Building an antibody interface on a DUF3791 protein

This site on the DUF3791 domain-containing protein from Treponema primitia poses a mixed chemical problem. Its helices expose hydrophobic side chains among charged ones, and a connecting loop offers polar groups. A binder has to cover the greasy patches while finding partners for the polar atoms it takes away from water. All the structures and outcomes described here are computed, by assessing the interface of predicted complexes, and none is measured.

The target sequence is: MSDTHPKQADLESLRKESLEKDIIAIIANKANIDVRVAMDIYFHSSLSVQIDGGVYGIQYLDARYLADDLMENESELFAKLVD

The starting antibody Fv is: VH: EVKLQESGGGLVQPGGSLKLSCATSGFDFSKSSMYWVRQTPEKRLEWVAYIHQKGKGKYYPDTVKGRFTISRDNAKNTLYLQMSRLKSEDTAMYYCARSKLSSGAVYWGQGTTVTVSS VL: DIVLTQSPSSLSASLGDTITITCHASQNVQTNLSWYQQKPGNIPKLLIYKSSTRATGVPSRFSGSGSGTGFTLTISSLQPEDIATYYCQQSLTLPETFGGGTKLEIK

Computed backbone of the complex, before any changes:
Amino acid sequence: MSDTHPKQADLESLRKESLEKDIIAIIANKANIDVRVAMDIYFHSSLSVQIDGGVYGIQYLDARYLADDLMENESELFAKLVD
Amino acid sequence: EVKLQESGGGLVQPGGSLKLSCATSGFDFSKSSMYWVRQTPEKRLEWVAYIHQKGKGKYYPDTVKGRFTISRDNAKNTLYLQMSRLKSEDTAMYYCARSKLSSGAVYWGQGTTVTVSS
Amino acid sequence: DIVLTQSPSSLSASLGDTITITCHASQNVQTNLSWYQQKPGNIPKLLIYKSSTRATGVPSRFSGSGSGTGFTLTISSLQPEDIATYYCQQSLTLPETFGGGTKLEIK
Repeated sequence: MSDTHPKQADLESLRKESLEKDIIAIIANKANIDVRVAMDIYFHSSLSVQIDGGVYGIQYLDARYLADDLMENESELFAKLVD
Repeated sequence: EVKLQESGGGLVQPGGSLKLSCATSGFDFSKSSMYWVRQTPEKRLEWVAYIHQKGKGKYYPDTVKGRFTISRDNAKNTLYLQMSRLKSEDTAMYYCARSKLSSGAVYWGQGTTVTVSS
Repeated sequence: DIVLTQSPSSLSASLGDTITITCHASQNVQTNLSWYQQKPGNIPKLLIYKSSTRATGVPSRFSGSGSGTGFTLTISSLQPEDIATYYCQQSLTLPETFGGGTKLEIK
């Protein structure tokens, strides 16, 4: 085996990245926007900070639920996206 | 006028490291998300790194994850790509890019060549 | 990762012809499909985004269509300056991916 097994911290980082990618893809799909625009929205959001910090175990919730929550509760981010 | 100028390419042996720079001007760099894209000698294009304007959001495809690190210095309007544990398949022209999707414009630099060869 | 398969890999055509290039996505990308033109010695240039919207300054003889998994770039009234390699790119799902390219030559 050329690689070591992931540590607990490494597994959490991979899970968070996978969750973020899923959220980004879902909002890109639902808002009919490019993934580059969706990444800009997500990383400006309060949701991204909460997921990064693990507030209330939010990082274990379903990506579809979180994407819907972002679109409903931070809808202003979708209205103001300009290059 | 938007300008993107890559530098830092060169010849390196497998397992080596190299740091690319991209000097930018003509747009608000601190409010732009940035990319590195590469084109292999076979002319295949591959996205290799993304960084959000605030510097916290970074993404890489599996082909370079763990070996490449994108970073930025907003005070210097400069984007970086640290490449480590280089492989022969990393040989390519590396482009710094800013996407302006609202107008359909994509701004690429002229590129810097990285050759990984023994 | 979403694989984009372009067809044909190369073609040769005469001035004034109409040609088509196809791009197939391994998963649904909706309309998040762009086309790039790369002339010899140059960097890639955006032609079409959102499947069918021409980028600024792109002649109307370039048109794009499709959604989901099947996409087409059409070039009508072929001109000498259209000698290039054409690439599709999806931008719905990370990582963003490119097609393998279609090399166009003029007889």

Numbering is sequential along each chain, with no antibody scheme applied. At the start, heavy-chain CDR-H2 lies against target Met39, Phe43 and His44, while CDR-H3 reaches target Val37 and Asp83. The light chain meets the target loop from Asn32 to Asp34, and both chains flank target Arg36. Each round alters the best design so far, called the incumbent.

Round 1 makes the light-chain substitution Thr31Asp in CDR-L1, and predicted binding is essentially unchanged. Either side chain only grazes target Asn32, so the new charge seems to find no partner. A few contacts shift elsewhere, and the starting design remains the incumbent.

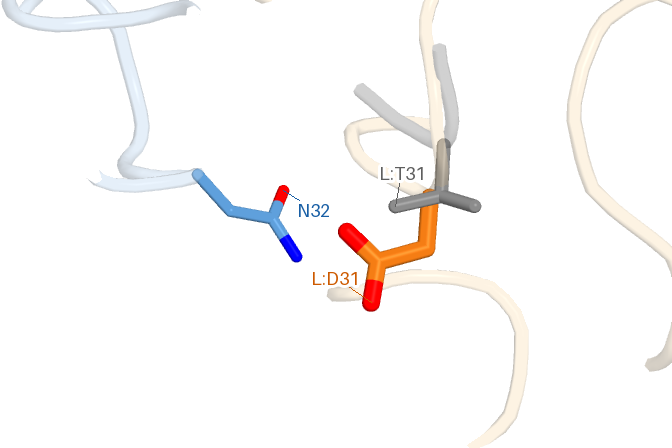
Light-chain Thr31Asp is shown beside target Asn32, with the old side chain gray, the new one orange and the target blue. These views use one predicted model apiece and draw its polar contacts as dashes; some don't hold up in repeat predictions, and the text doesn't count them.

Round 2 tries heavy-chain Leu101Phe in CDR-H3, which ranks worse. The leucine rests against target Val37, and its backbone hydrogen-bonds to target Asp83. The phenylalanine variant cannot be placed reliably, so crowding by the larger ring is only a guess. Leucine stays.

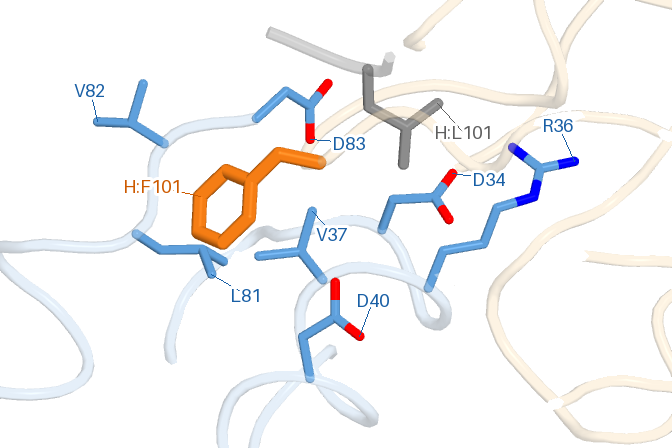
Heavy-chain Leu101Phe is overlaid on the earlier pose, near target Val37, Asp40 and Asp83.

In round 3, heavy-chain Tyr35Gln in CDR-H1 reduces predicted binding. The tyrosine lies against target Arg36, and an aromatic face is generally a good partner for arginine. Losing that face may be the cost, although the variant yields no dependable structure to check. Tyrosine is retained.

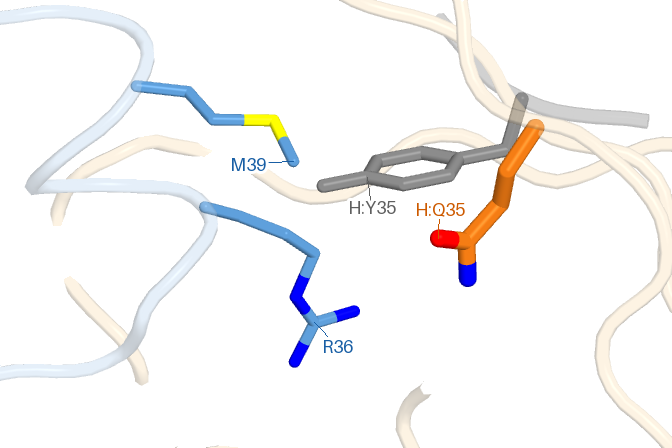
Heavy-chain Tyr35Gln is shown with target Arg36 and Met39.

Round 4 brings heavy-chain Ser99Phe in CDR-H3, and the design ranks better. Serine scarcely reaches target Arg36, whereas phenylalanine covers target Asp34, Arg36 and Val37. The ring probably fills unused space, meeting both the valine and the carbon portions of the charged side chains. Light-chain Gln30 also gains a hydrogen bond to the backbone of target Asn29. This variant becomes the incumbent.

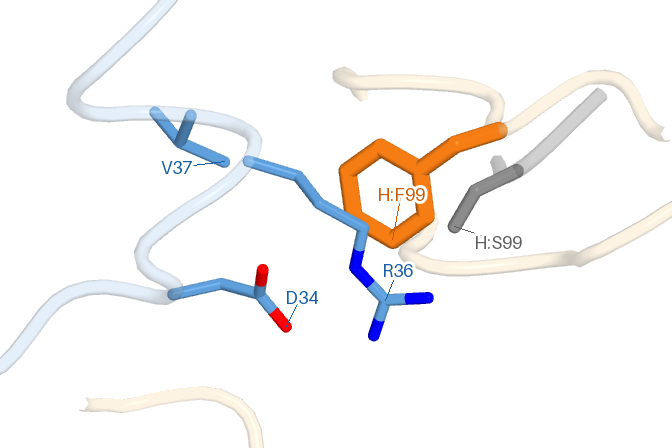
Heavy-chain Ser99Phe is shown with target Asp34, Arg36 and Val37.

With light-chain Leu94Met in CDR-L3, round 5 improves predicted binding. In the incumbent, leucine touches target Val35 and Met39; methionine keeps these and also reaches target Lys21, plausibly because it is longer and more flexible. Elsewhere, light-chain Asn32 trades a hydrogen bond to the target Ile33 backbone for bonds to target Asn32 and the Asp34 backbone, while light-chain Glu96 loses its salt bridge to target Arg36. The gain may therefore not be purely local. Methionine is carried forward.

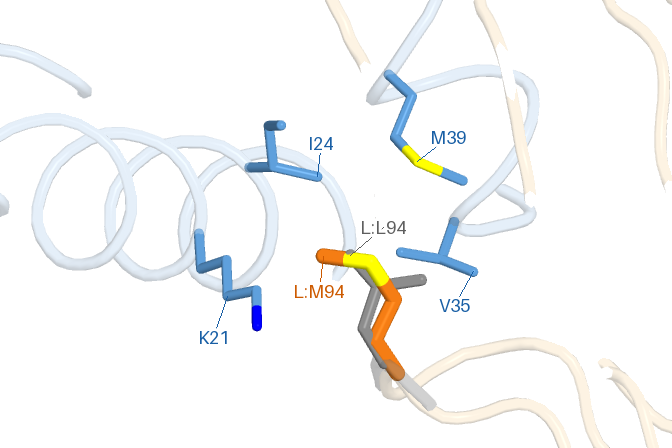
Light-chain Leu94Met is shown with target Lys21, Ile24, Val35 and Met39.

Round 6 tests heavy-chain Phe99Arg, which ranks far worse. No trustworthy pose emerges to show what replaces the ring's contacts with target Asp34, Arg36 and Val37. Arginine could in principle pair with the aspartate, but a positive charge beside another arginine and a valine is probably a poor trade for nonpolar packing. Phenylalanine stays.

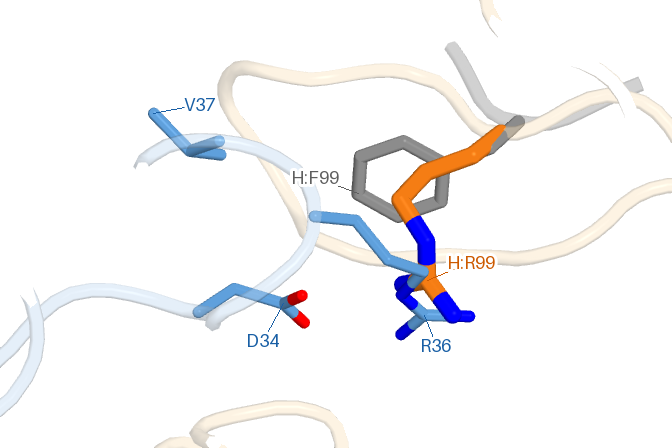
Heavy-chain Phe99Arg is overlaid on the earlier pose, beside target Asp34, Arg36 and Val37.

Round 7 makes heavy-chain Tyr50Phe in CDR-H2, and predicted binding is reduced. Both rings touch target Met39, and the deleted hydroxyl has no hydrogen bond to the target in the incumbent. The losses appear in CDR-H3: heavy-chain Phe99 leaves target Val37, and heavy-chain Leu101 loses its contact with target Asp40 and its backbone bond to Asp83. The effect looks indirect, and tyrosine is kept.

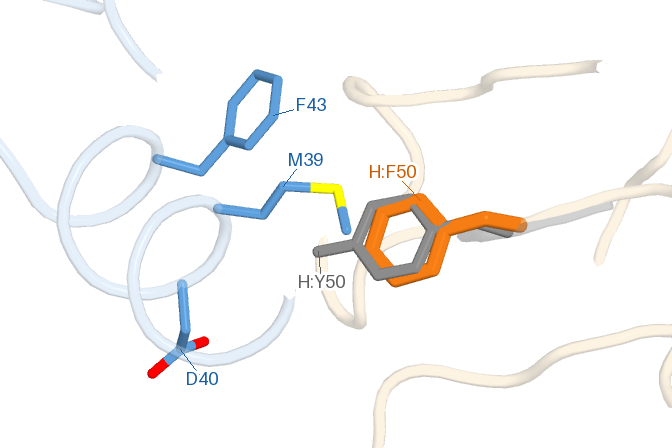
Heavy-chain Tyr50Phe is shown with target Met39, Asp40 and Phe43.

Heavy-chain Tyr50Arg, in round 8, ranks worse too. Contact with target Met39 survives, but heavy-chain Tyr59 loses its hydrogen bond to target Glu20, heavy-chain Lys65 its salt bridge to target Glu17, and heavy-chain Leu101 its bond to target Asp83. Together, the replacements suggest that tyrosine helps seat the surrounding interface, and it remains in place.

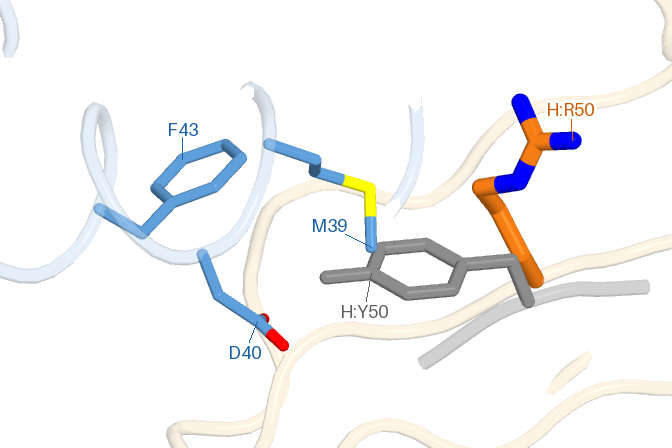
Heavy-chain Tyr50Arg is shown with target Met39, Asp40 and Phe43.

Round 9 introduces light-chain Asn32Gln in CDR-L1, and predicted binding improves. Asparagine already hydrogen-bonds to target Asn32 and the Asp34 backbone. Glutamine preserves these bonds, adds one to the target Asn32 backbone, and lies along target Asn32, Ile33 and Asp34. Its extra methylene apparently lets the same amide fit the loop more closely. Light-chain Thr31 gains a bond to target Asn32, while light-chain Lys50 loses its bond to that residue's backbone, and heavy-chain Leu101 and Ser102 lose theirs to target Asp83. This is the new incumbent.

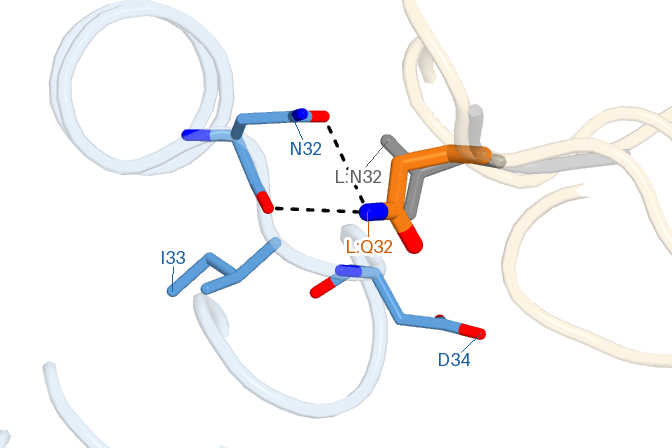
Light-chain Asn32Gln is shown with target Asn32, Ile33 and Asp34.

In round 10, light-chain Gln30Asn in CDR-L1 ranks worse. Either amide bonds to the backbone of target Asn29 and touches target Asn32. The visible loss is between light-chain Leu92 and target Asn29. The shorter side chain may force a small adjustment, but the contacts explain little. Glutamine stays.

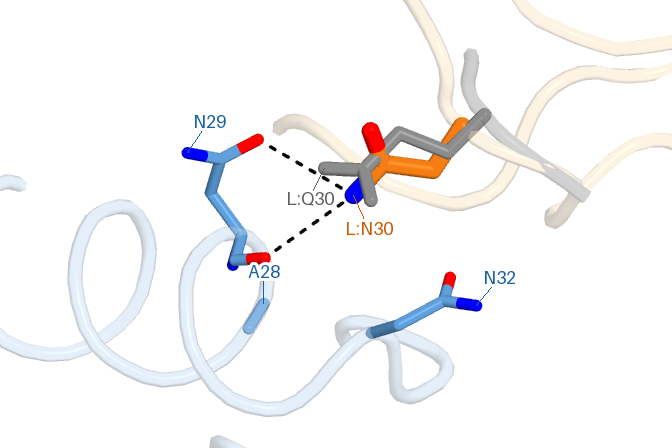
Light-chain Gln30Asn is shown with target Ala28, Asn29 and Asn32.

Round 11 tries heavy-chain Gly104Phe in CDR-H3 and leaves predicted binding about the same. Glycine has no consistent target contact, while the ring reaches target Asp34 and Val37. However, heavy-chain Phe99 gives up target Val37, and heavy-chain Gln53 stops packing against target His44. The rings may be competing for one surface. The substitution is not kept.

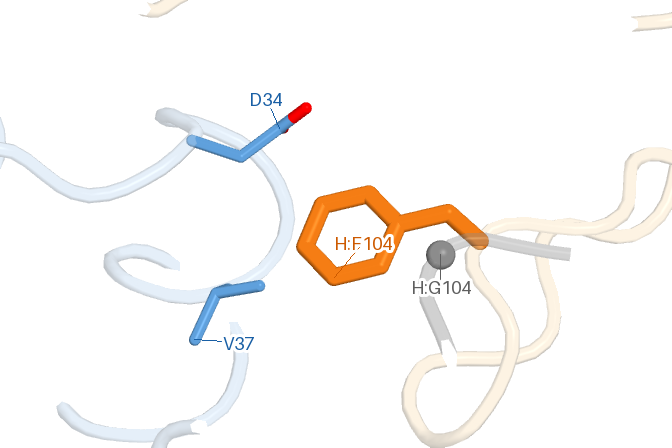
Heavy-chain Gly104Phe is shown with target Asp34 and Val37.

Heavy-chain His52Tyr in CDR-H2 ranks level with the incumbent in round 12. Histidine touches target Phe43; tyrosine also bonds to that residue's backbone, and both touches and bonds to target His44. Heavy-chain Tyr50 gains a bond to target Asp40, while heavy-chain Gln53 loses packing against target His44. The new hydrogen bonds may only repay the cost of displacing water. Histidine is retained.

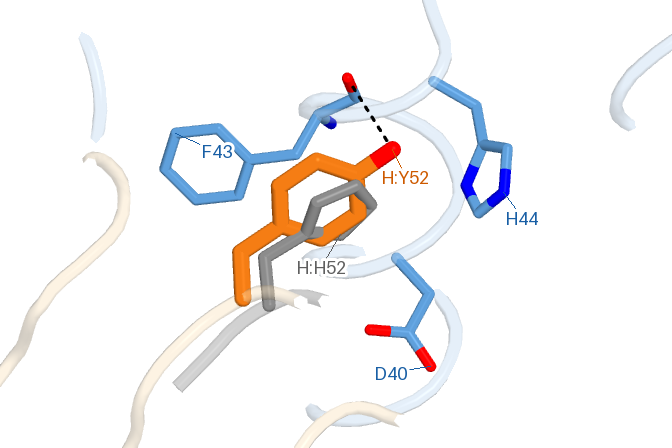
Heavy-chain His52Tyr is shown with target Asp40, Phe43 and His44.

Round 13 makes heavy-chain Tyr59Gln in CDR-H2, with no clear change in predicted binding. Tyrosine bonds to target Glu20 and spreads over target Lys21, Ile24, Met39 and Phe43, of which glutamine keeps only Met39. Heavy-chain Lys100 picks up target Asp83, but the contacts do not explain why so much loss is tolerated. The incumbent stands.

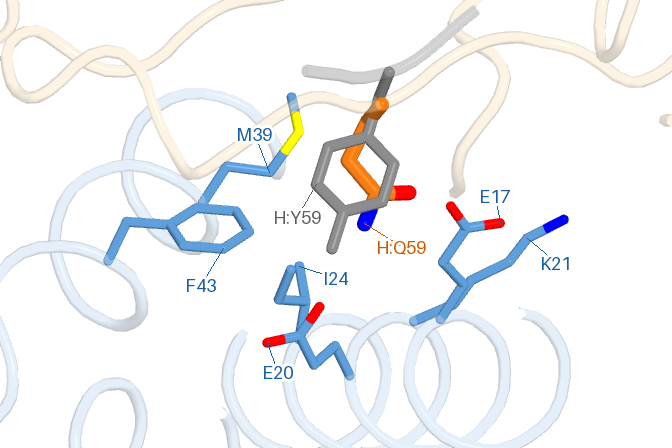
Heavy-chain Tyr59Gln is shown with target Glu20, Lys21, Ile24, Met39 and Phe43.

In round 14, light-chain Gln32Tyr sharply reduces predicted binding. Tyrosine still covers the target loop and bonds to its backbone at Asn32 and Ile33, but lacks glutamine's bonds to the target Asn32 side chain and Asp34 backbone. Light-chain Gln30 loses its hold on target Asn29 and Asn32, and light-chain Thr31 its bond to target Asn32, although light-chain Met94 gains target Ile24. The rigid ring probably disrupts a polar network that accommodates either amide. Glutamine is kept.

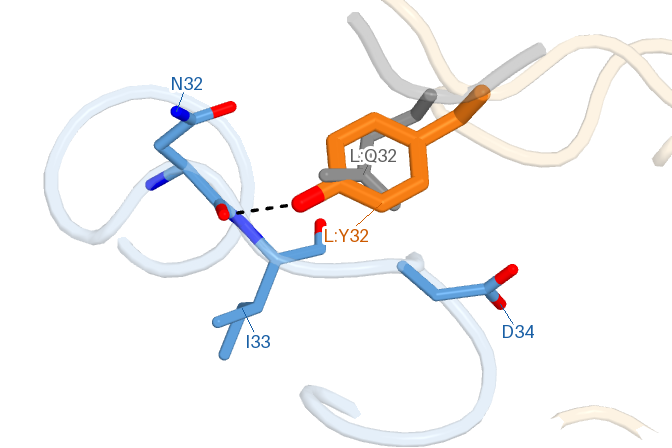
Light-chain Gln32Tyr is shown with target Asn32, Ile33 and Asp34.

Round 15 tests heavy-chain Ser102Lys in CDR-H3, and the ranking hardly moves. Serine only brushes target Asp83. Lysine rests against it but forms no salt bridge, perhaps because this terminal residue is mobile and well solvated. Serine stays.

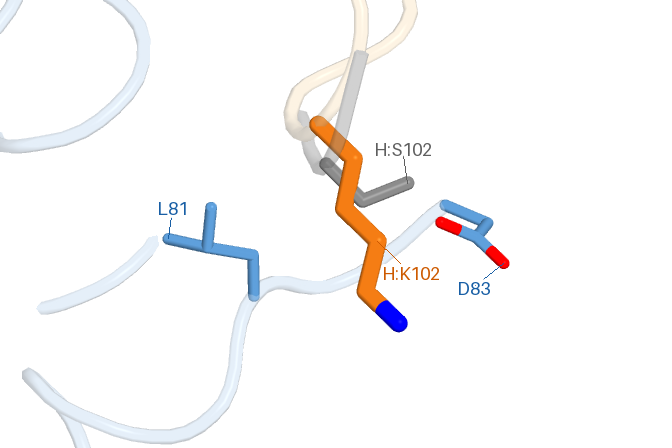
Heavy-chain Ser102Lys is shown with target Leu81 and Asp83.

Light-chain Thr93Ile in CDR-L3 leaves predicted binding unchanged in round 16. Both residues sit at the fringe of target Val35, so the added hydrophobic surface seems to have little to cover. Light-chain Leu92 loses target Asn29 without evident cost, which cautions against blaming that contact for round 10. Threonine remains.

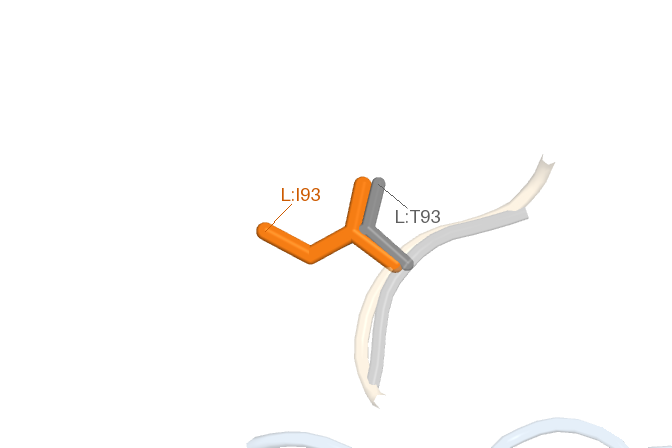
Light-chain Thr93Ile is shown with no target residue close enough to draw.

Round 17 makes light-chain Gln30Tyr, which ranks far worse. The ring leans on target Asn29 but gives up glutamine's bond to that backbone and its contact with target Asn32. Target Asn32 also loses its bond from light-chain Thr31 and packing from light-chain Gln32, and heavy-chain Gln53 no longer bonds to target His44. Since asparagine also ranks worse here, both reach and an amide seem to matter. Glutamine is retained.

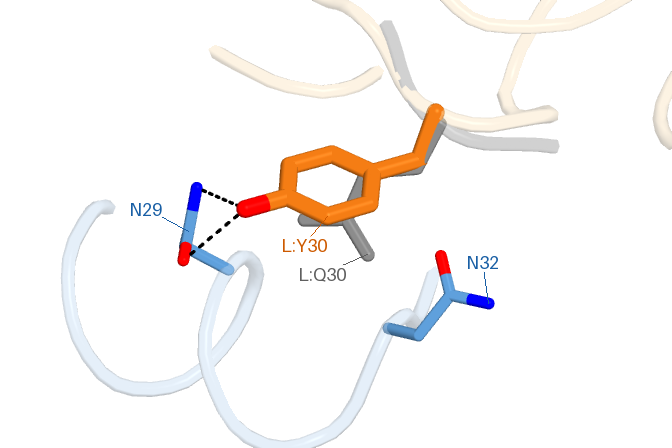
Light-chain Gln30Tyr is shown with target Asn29 and Asn32.

The best design overall combines heavy-chain Ser99Phe with light-chain Asn32Gln/Leu94Met. It ranks far better than the start, and its predicted interface is moderately confident.

Its sequence is: VH: EVKLQESGGGLVQPGGSLKLSCATSGFDFSKSSMYWVRQTPEKRLEWVAYIHQKGKGKYYPDTVKGRFTISRDNAKNTLYLQMSRLKSEDTAMYYCARFKLSSGAVYWGQGTTVTVSS VL: DIVLTQSPSSLSASLGDTITITCHASQNVQTQLSWYQQKPGNIPKLLIYKSSTRATGVPSRFSGSGSGTGFTLTISSLQPEDIATYYCQQSLTMPETFGGGTKLEIK

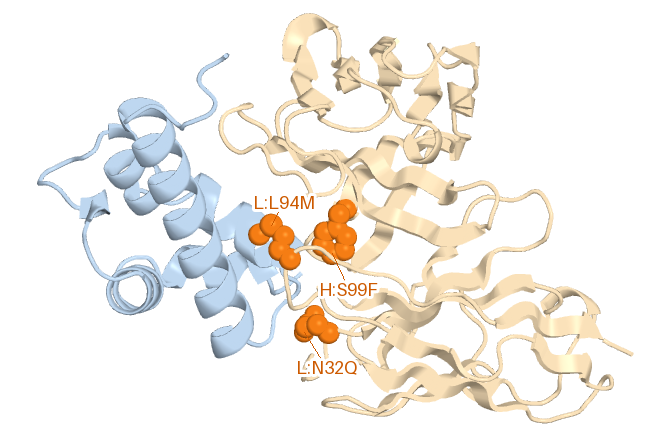
The whole final complex is shown with the target pale blue, the binder pale orange and the substituted side chains as orange spheres.

For this target, the predictions favor a close fit to the stretch from Asn29 to Met39. They prefer phenylalanine at heavy-chain 99, over target Asp34, Arg36 and Val37, and flexible, nonpolar methionine at light-chain 94, against target Lys21, Val35 and Met39. They favor glutamines at light-chain 30 and 32, whose long amides bond to the target backbone in and beside the loop, and tyrosines at heavy-chain 35 and 50, beside target Arg36 and Met39.

The predictions argue against tyrosine or a shorter amide at light-chain 30 and 32, arginine at heavy-chain 50 or 99, phenylalanine at heavy-chain 50 or 101, and glutamine at heavy-chain 35. Extra contacts toward target His44 or Asp83, or another ring over target Val37, bring no clear predicted benefit.